Engineer: Our target is a DUF4145 domain-containing protein from the bacterium Actinosynnema pretiosum, and the sequence we have may be just one domain of it. DUF stands for "domain of unknown function". The binder is a minibinder of 66 residues. Here are both chains.
Target: MSTPLEQIGAAERVLDGTVVLPVPVALRAAALLARAALEDLVTTRCVLRNGKPTKMRSQLIVLRRLAGSPFADRAEHAWSALSRLCHHHAYRLDPDRAEVAGWVVEVRALAEEAVPSPP
Starting binder: MTELERVEAKQRRLRAEDRETLGYVAKNGAKRPGNPDYAIVYRLAKQAYKREKRKARKKKEKVLAR

Folding the sequences together gives this model.
Amino acid sequence: MSTPLEQIGAAERVLDGTVVLPVPVALRAAALLARAALEDLVTTRCVLRNGKPTKMRSQLIVLRRLAGSPFADRAEHAWSALSRLCHHHAYRLDPDRAEVAGWVVEVRALAEEAVPSPP
Amino acid sequence: MTELERVEAKQRRLRAEDRETLGYVAKNGAKRPGNPDYAIVYRLAKQAYKREKRKARKKKEKVLAR
């Protein structure tokens, strides 16, 4: 079982060169690992009395009610940005390393700010 | 081609790109056994690949049922 912090750590090891991957793959992989961490973080916090929604966009709506708009807006912005950075476009060469790294930092901050509060 | 078919085709391409990246990492990670940082990245990339593959299979089943 992986944790969001473990997944974020993997993204950081790729970005800092500890785990060497080809540059186009490395940046996309880091973005995908960070997005997976964020998805797990959001999913964990979207526990409702009768279950949780399956779609990430629905989970972000629920997160806004449970954790407040500032936290949920940050999670949504990071998720959207990482999703764009993962995808190849005909007119894009590669994701910007600095942009990927910035969003990985944001996902770590969100994970560290997520305080477990058992209902 | 309908607008719905165009959107669905774009989504399939985007999901395939994600799977290609994750699959590449998972496959190449197996070439460096004994390094714990590589093992962690490989394991997590493989887990993410499997999750994305399962999502794509469920979506295909939904389309075929129409």
Where on the target does the binder sit?

Analyst: On a surface built from helices and the loops beside them. One patch runs along a target helix: Arg28, Ala29, Leu32, Leu33, Arg35, Ala36, Glu39 and Asp40. Next to it is the loop from Thr18 to Pro22, with Glu6, Gln7, Ala10, Arg13 and Val14 on a neighbouring helix. Ser2, His87 and Tyr91 lie further out. So the site mixes greasy spots with both positive and negative charge. The binder meets it with two helices, helix 1 and helix 2.

Engineer: How firm is all this?

Analyst: Every structure here is modelled, and when we say a mutation helps or hurts binding, that is a computer's forecast, not a laboratory result. Nobody knows whether any of these designs really binds. Each mutant is compared with the template, the best design so far, which at first is the starting binder.

Engineer: Take Y38F, R43F and A45S together, all on helix 2. How well does this binder bind?

Analyst: Probably much less well than before, so the template stays. In the template, the binder's Tyr38 lies against the target's Val19 and hydrogen-bonds to the backbone of Val20. Arg43 has light contact with Ser2 and Glu6, and Ala45 with Leu33. The mutant's pose is too uncertain to read new contacts from. Phe38 has no hydroxyl to keep that hydrogen bond, which may contribute, but three mutations arrive at once and the blame can't be divided.

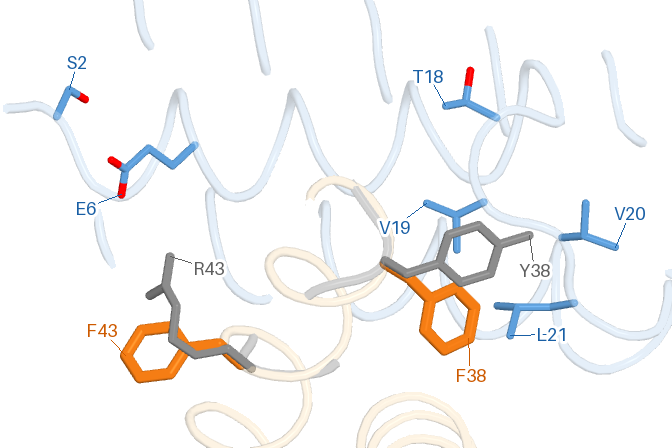
Y38F and R43F in close-up, with the old side chains gray, the new ones orange, and the target's Ser2, Glu6, Thr18, Val19, Val20 and Leu21 blue. Here and below, any dashes link polar atoms that lie close in one sampled model; the discussion ignores those that don't recur across predictions.

Engineer: Next, T21E on helix 1 with E52K on helix 2. For binding to the target, is this variant an upgrade or a downgrade?

Analyst: A downgrade, and a large one by prediction; the template is unchanged. Thr21 sits against the target's Arg28, Ala29 and Leu32, while Glu52 lies near Glu39, a like charge. On charge alone, both mutations look reasonable: an acid near Arg28, a base near Glu39. The model can't place the mutant reliably, so the contacts don't explain the result.

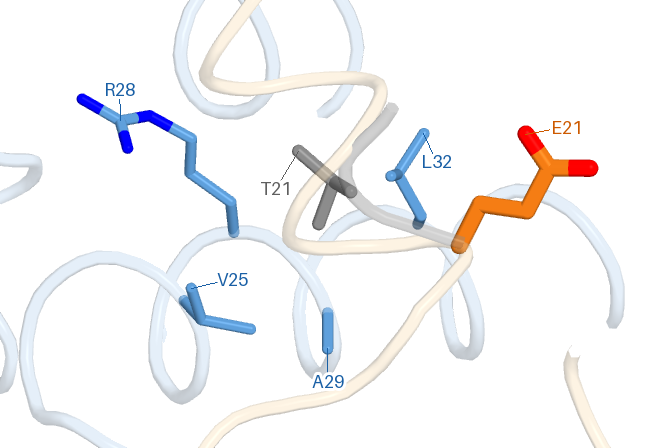
T21E laid onto the earlier design's pose, near the target's Val25, Arg28, Ala29 and Leu32.

Engineer: Briefly: L14V plus L22Y, both on helix 1, and binding?

Analyst: Impairs it, by a wide margin in the predictions, so neither mutation is kept. Leu14 rests on the target's His87 and Leu22 on Leu32. No trustworthy pose emerges for the pair. Perhaps the change in size at two greasy contacts disturbs the fit, Val being smaller than Leu and Tyr bulkier, but the mutant doesn't show which one matters.

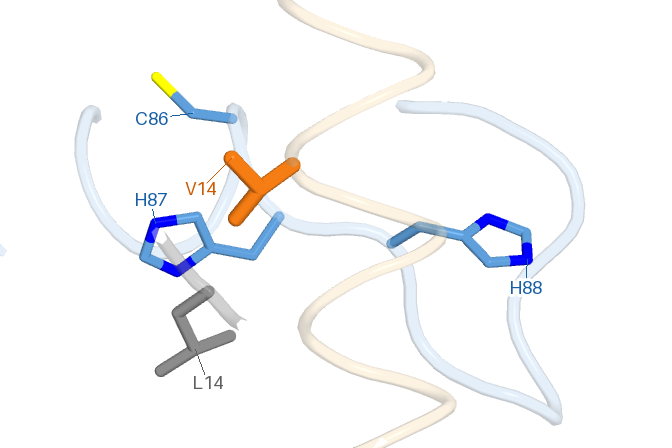
L14V laid onto the earlier design's pose, with the target's Cys86, His87 and His88.

Engineer: Now a single mutation on helix 2, E52M. Does it hurt the binder's binding?

Analyst: No, predicted binding is essentially unchanged, and the template keeps Glu52. That Glu lies close to the target's Glu39, where like charges should repel. Met52 removes the charge but gains only a glancing contact with Arg35. A small relief and a small gain may simply add up to very little.

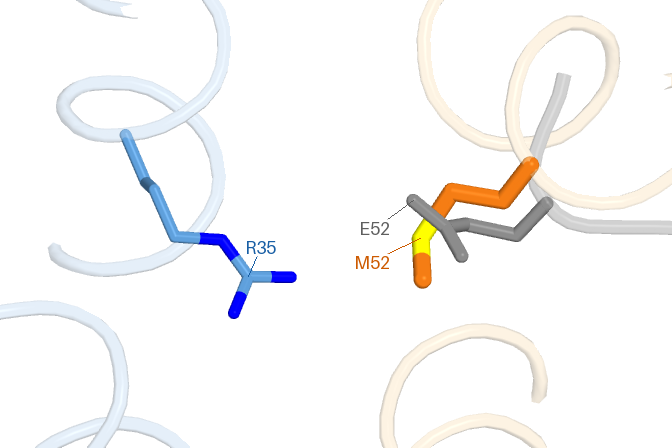
E52M in close-up, with the target's Arg35.

Engineer: Then L22I on helix 1, with Q47L and K55G on helix 2. How well does this one bind?

Analyst: Probably far less well than before; the template stands. Leu22 touches the target's Leu32, Gln47 hydrogen-bonds to Ser2, and Lys55 lightly contacts Glu39. The mutant has no dependable pose. Leu47 can't make a side-chain hydrogen bond and Gly55 has no side chain to offer, so lost polar contact is a plausible cause, though it can't be pinned to one position.

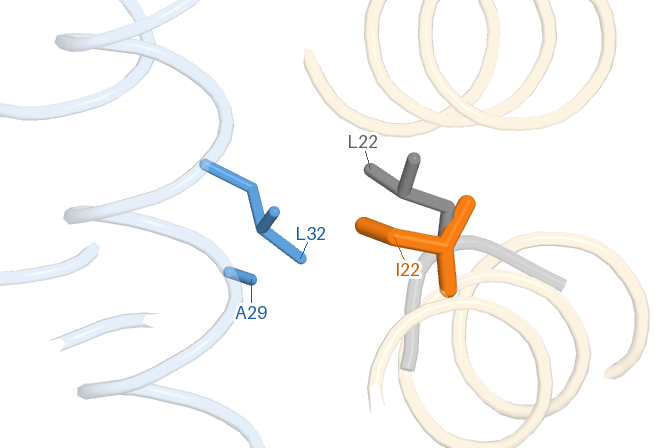
L22I in close-up, with the target's Ala29 and Leu32.

Engineer: Is Y24W on helix 1, combined with V41A on helix 2, an upgrade or a downgrade?

Analyst: A downgrade, again predicted to be large, and nothing carries over. Tyr24 lies against the target's Pro22 and Val25. Val41 fills a greasy spot formed by Ala10, Val14 and Val19. Ala41 is smaller and would probably fill that spot less well, but the mutant's pose is unreliable and Trp24 changes at the same time.

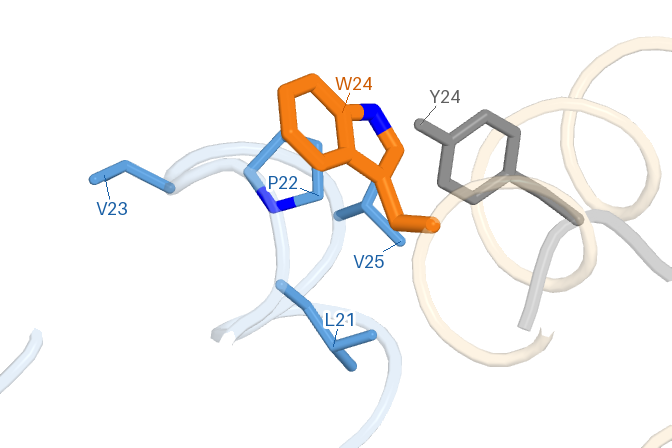
Y24W laid onto the earlier design's pose, near the target's Leu21, Pro22, Val23 and Val25.

Engineer: Briefly: Y38F by itself, and binding?

Analyst: Impairs it, according to the predictions, so Tyr38 stays. This mutant isolates one of the mutations from the first trio. Phe keeps the aromatic ring that can lie against the target's Val19 but lacks the hydroxyl, so the hydrogen bond to the backbone of Val20 can't form. That is the likeliest reason, though the model isn't sure of the mutant's pose.

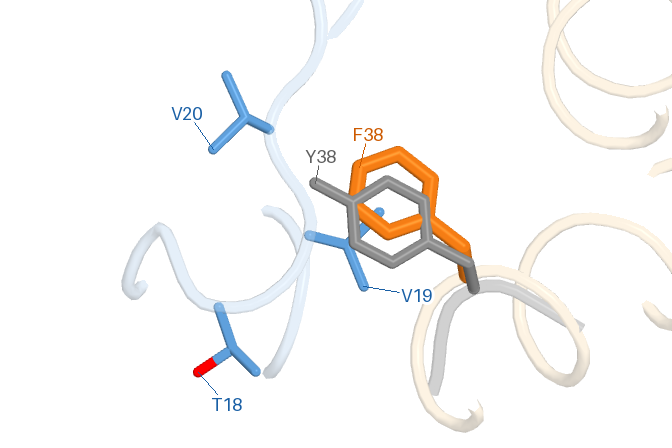
Y38F in close-up, with the target's Thr18, Val19 and Val20.

Engineer: N28G is near the end of helix 1, and Q47E is on helix 2. Does the pair hurt the binder's binding?

Analyst: No, it is predicted to help. Both mutations are carried forward, and the template now has Gly28 and Glu47. The contacts don't say why. Position 28 has no steady contact with the target before or after, and Glu47 keeps the hydrogen bond to Ser2 that Gln47 makes. The gain belongs to the pair.

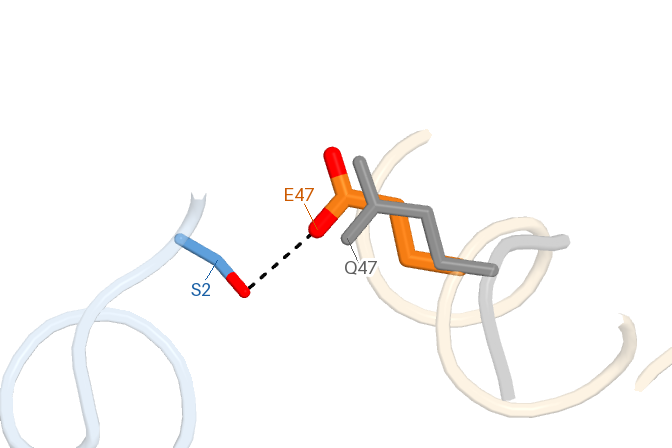
Q47E in close-up, with the target's Ser2.

Engineer: On that new template, V41I and R51A, both on helix 2. How well does it bind?

Analyst: Probably much less well than before, so both are dropped. Ile41 still touches the target's Ala10 and Val19 but loses Val14. Arg51 has a salt bridge with Asp40, and Ala51 has no steady contact at all. Elsewhere, the binder's Val25 lets go of Leu21. Losing a charge pair is a plausible main cost, but the bulkier Ile could also contribute.

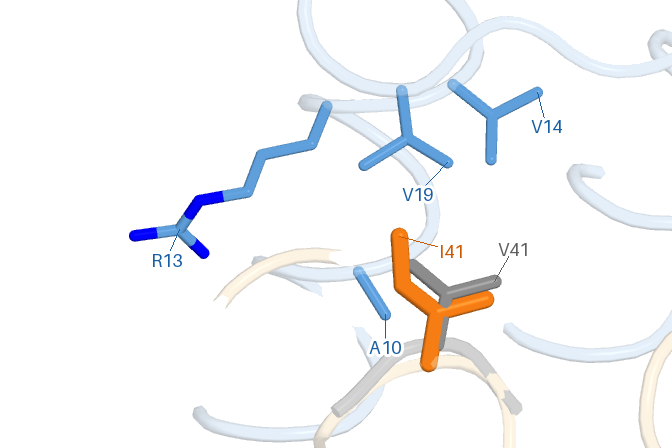
V41I in close-up, with the target's Ala10, Arg13, Val14 and Val19.

Engineer: Try T21D on helix 1 with D37I and Y38R at the start of helix 2. Upgrade or downgrade?

Analyst: A downgrade, by a large predicted margin; the template is unchanged. In it, Thr21 hydrogen-bonds to the target's Arg28 and also touches Leu32, Asp37 sits against Arg13 and Thr18, and Tyr38 holds its place at Val19 and Val20. The mutant can't be placed with confidence. Since Y38F alone is already predicted to cost binding, replacing Tyr38 with a charged Arg may well be part of the problem.

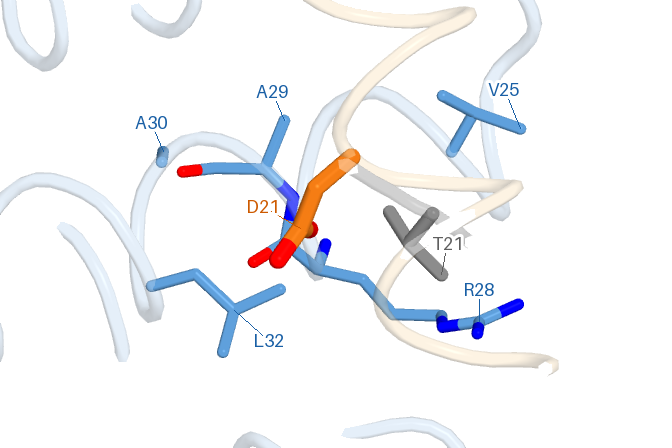
T21D laid onto the earlier design's pose, near the target's Val25, Arg28, Ala29, Ala30 and Leu32.

Engineer: Briefly: L14Y and E17I on helix 1, plus Y38W on helix 2, and binding?

Analyst: Impairs it, in the predictions, and none of the three is kept. This time the contacts can be read. Tyr14 still rests on the target's His87. Ile17 settles against Arg28, which Glu17 only grazes. Trp38 touches Val19 and Leu21 but loses the hydrogen bond to the Val20 backbone. More greasy contact doesn't make up the difference, and that lost bond is a reasonable suspect.

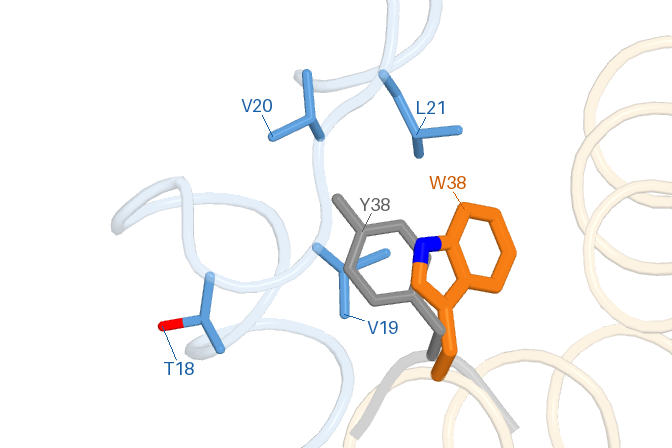
Y38W in close-up, with the target's Thr18, Val19, Val20 and Leu21.

Engineer: D37I at the start of helix 2, with K62L near its far end. Does this hurt the binder's binding?

Analyst: Yes, it is predicted to hurt binding, so Asp37 and Lys62 remain. Ile37 touches the same target residues as Asp37, Arg13 and Thr18, while position 62 has no steady contact either way. Val41 does lose its contact with Val14. One inference is that an acid suits the positive Arg13 better than a greasy side chain does, but K62L can't be ruled out.

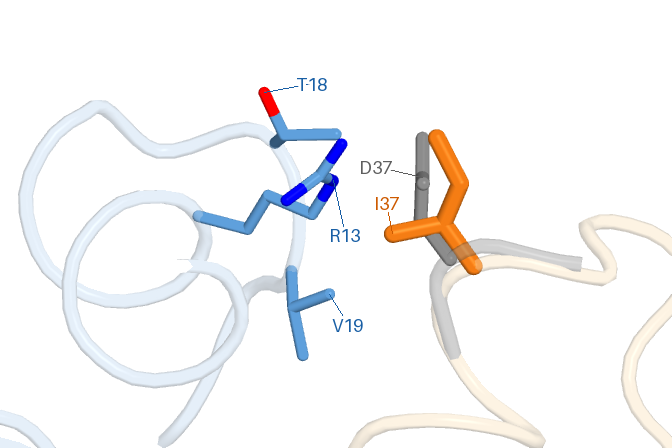
D37I in close-up, with the target's Arg13, Thr18 and Val19.

Engineer: K10W on helix 1, with A45S and E47I on helix 2. How well does this binder bind?

Analyst: Probably far less well than before, and the template stays put. Lys10 has no steady partner, Ala45 lightly meets the target's Leu33, and Glu47 hydrogen-bonds to Ser2. Ile47 can't make that hydrogen bond with its side chain, which may count against it. The pose is too doubtful to say more or to separate the three.

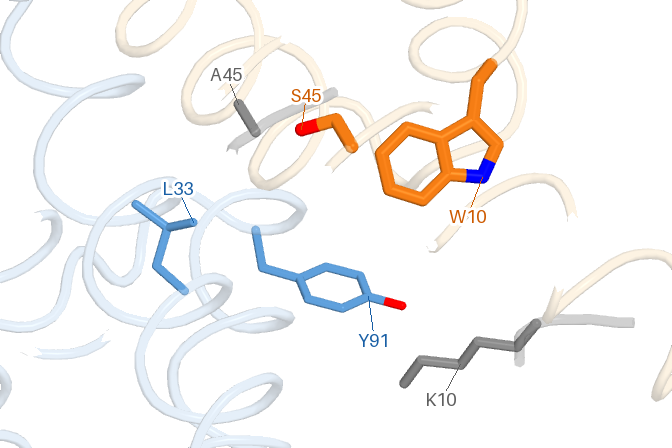
K10W and A45S laid onto the earlier design's pose, near the target's Leu33 and Tyr91.

Engineer: Now three mutations on helix 1: L14I, Y24E and V25A. Upgrade or downgrade?

Analyst: An upgrade, by prediction, and all three join the template. The contact list would suggest otherwise. Leu14 gives up the target's His87, Tyr24 gives up Pro22 and Val25, and Val25 gives up Leu21, with no steady contact replacing them. So the contacts don't explain the gain, and it can't be assigned to any one of the three.

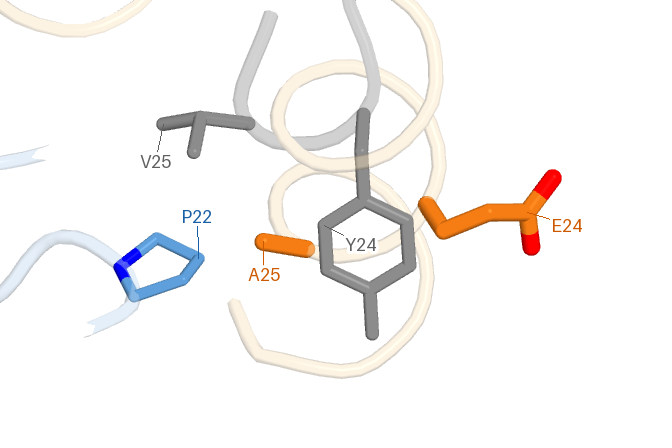
V25A and Y24E, with the old binder laid onto the new pose, near the target's Pro22.

Engineer: Briefly: A45H and K55M on helix 2, and binding?

Analyst: Impairs it, heavily in the predictions; both are rejected. Lys55 has a salt bridge with the target's Glu39 in the template, and the uncharged Met55 can't. His45 loses the light contact with Leu33. The whole pose shifts: Ala25 and Asp37 pick up new contacts, but Val41 loses Ala10 and Val19, and Leu44 loses Glu6. The missing charge pair may matter, though the bulkier His45 could be what moves the binder.

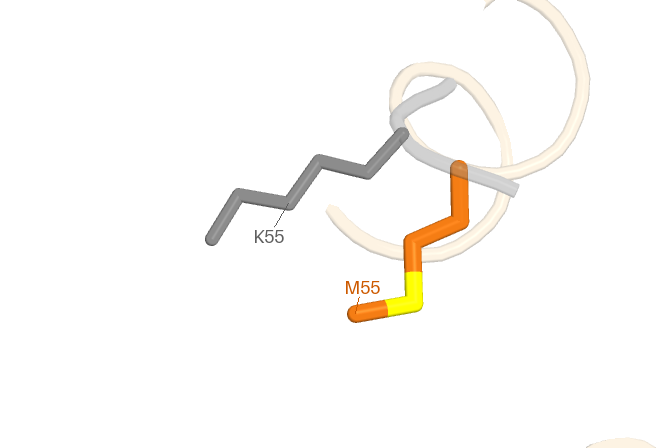
K55M, with the old binder laid onto the new pose and no target residue close enough to be drawn.

Engineer: K10R and Q11E, neighbours on helix 1. Does the pair hurt the binder's binding?

Analyst: No, predicted binding is essentially unchanged, and the template keeps Lys10 and Gln11. Neither position has a steady contact with the target before or after. K10R also preserves the positive charge, so a flat result is unsurprising.

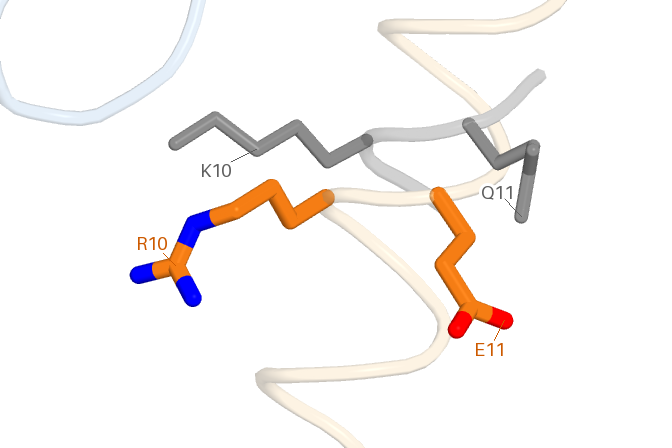
Q11E and K10R, with the old binder laid onto the new pose and no target residue close enough to be drawn.

Engineer: R15K on helix 1, with Y49F and K55R on helix 2. All three look conservative. How well does it bind?

Analyst: Probably much less well than before, so none is adopted. Yet the contacts look respectable: Phe49 gains the target's Ala29 and Leu32, and Arg55 keeps the salt bridge with Glu39, although it also lies near the like-charged Arg35. Position 15 has no steady contact in either version. Nothing here accounts for so large a predicted drop.

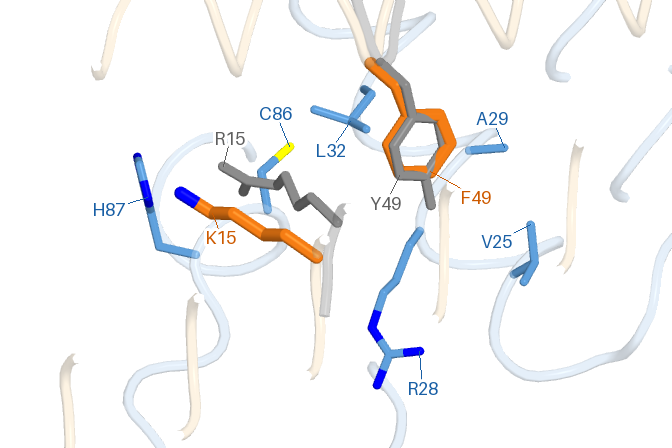
Y49F and R15K in close-up, with the target's Val25, Arg28, Ala29, Leu32, Cys86 and His87.

Engineer: Y49W alone, on helix 2. Upgrade or downgrade?

Analyst: A downgrade, by prediction, and Tyr49 stays. Neither side chain has a steady contact of its own, but the pose shifts. Helix 1 gains contacts, with Lys10 at the target's Tyr91, Arg13 at Ala90 and Glu17 at Arg28. Helix 2 pays for it: Val41 loses Ala10 and Val19, and Leu44 loses Glu6. Trp's extra bulk may be what pushes the binder over.

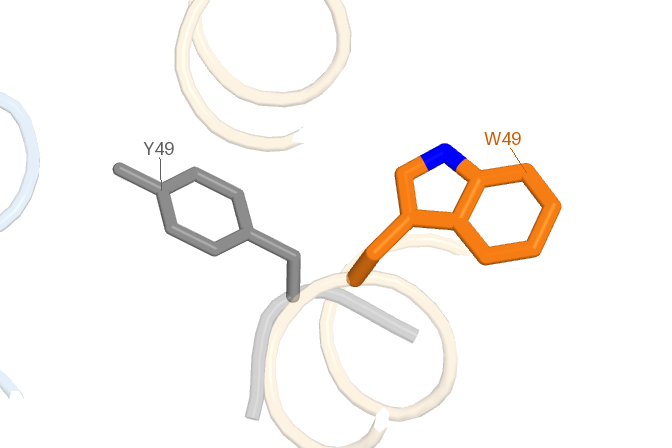
Y49W, with the old binder laid onto the new pose and no target residue close enough to be drawn.

Engineer: Briefly: D18A, on helix 1, and binding?

Analyst: Improves it, the predictions say, and Ala18 enters the template. This is a surprise on charge grounds, because Asp18 has a salt bridge with the target's Arg28 and Ala18 touches nothing steadily. But the pose shifts: the binder's Arg13 reaches Tyr91, Glu17 reaches Arg28 and Glu20 reaches Val25. Perhaps the smaller side chain lets helix 1 settle differently, with other acids near Arg28.

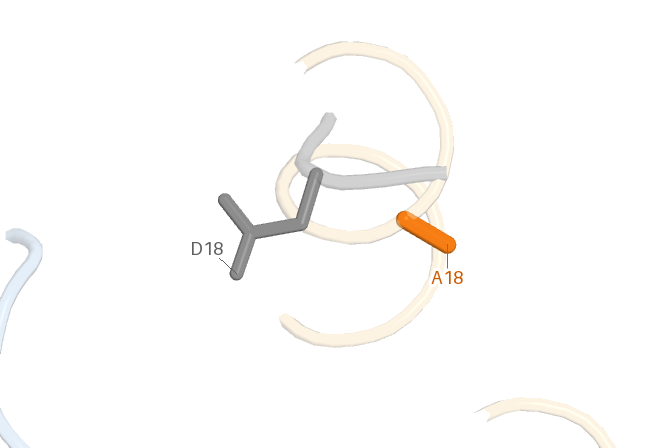
D18A, with the old binder laid onto the new pose and no target residue close enough to be drawn.

Engineer: So which design is the best overall?

Analyst: That last one. It differs from the starting binder by L14I, D18A, Y24E, V25A, N28G and Q47E, and it is predicted to bind far better than the start.
Best design: MTELERVEAKQRRIRAEARETLGEAAKGGAKRPGNPDYAIVYRLAKEAYKREKRKARKKKEKVLAR

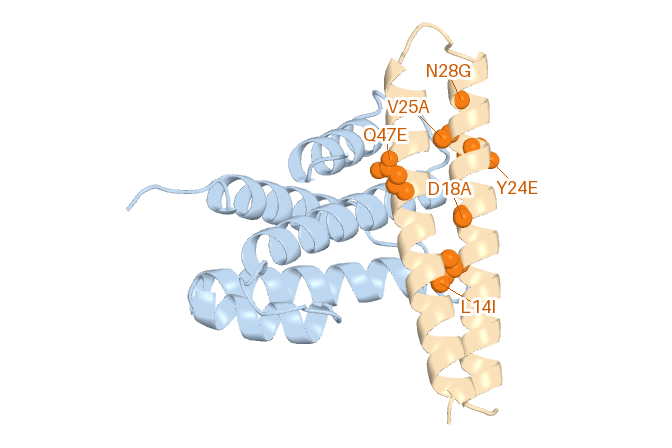
The whole final complex, with the target pale blue, the binder pale orange, and the side chains that differ from the start shown as orange spheres.

Engineer: What does this target want from a binder?

Analyst: The predictions favor a helix 2 that keeps its key contacts. Tyr38 is the clearest case: it needs both a ring against the target's Val19 and a hydroxyl for the Val20 backbone. Phe alone costs predicted binding, and Trp and Arg appear only in mutants that do worse. Val41 suits the greasy spot at Ala10, Val14 and Val19; Ala and Ile both sit in losing combinations, so a medium-sized side chain looks best, with some doubt.

Engineer: And the charges?

Analyst: Match them to the target. Its Glu39 and Asp40 favor bases, which Arg51 and Lys55 supply, and Arg43 pairs with Glu6. Its Arg13 favors an acid, Asp37, and Arg28 pairs with Glu20. The support is indirect, because changes at 37, 51 and 55 are always tested in company, and K55R fares badly even with its charge intact. At 47, a polar side chain that can reach Ser2 looks preferable to Leu or Ile.

Engineer: Where is there room, and what should we avoid?

Analyst: Position 52 tolerates Met, and K10R with Q11E changes little. Helix 1 accepts Ala18, and it accepts Ile14, Glu24 and Ala25 as a set, so giving up a contact there isn't necessarily a loss. Avoid Trp at 49, and be wary of altering Thr21, Leu22 or Ala45, since every mutant that does so is predicted to be much worse, though never from that change alone. Above all, don't judge a mutation by its own contacts only: a shift of the whole binder can outweigh them.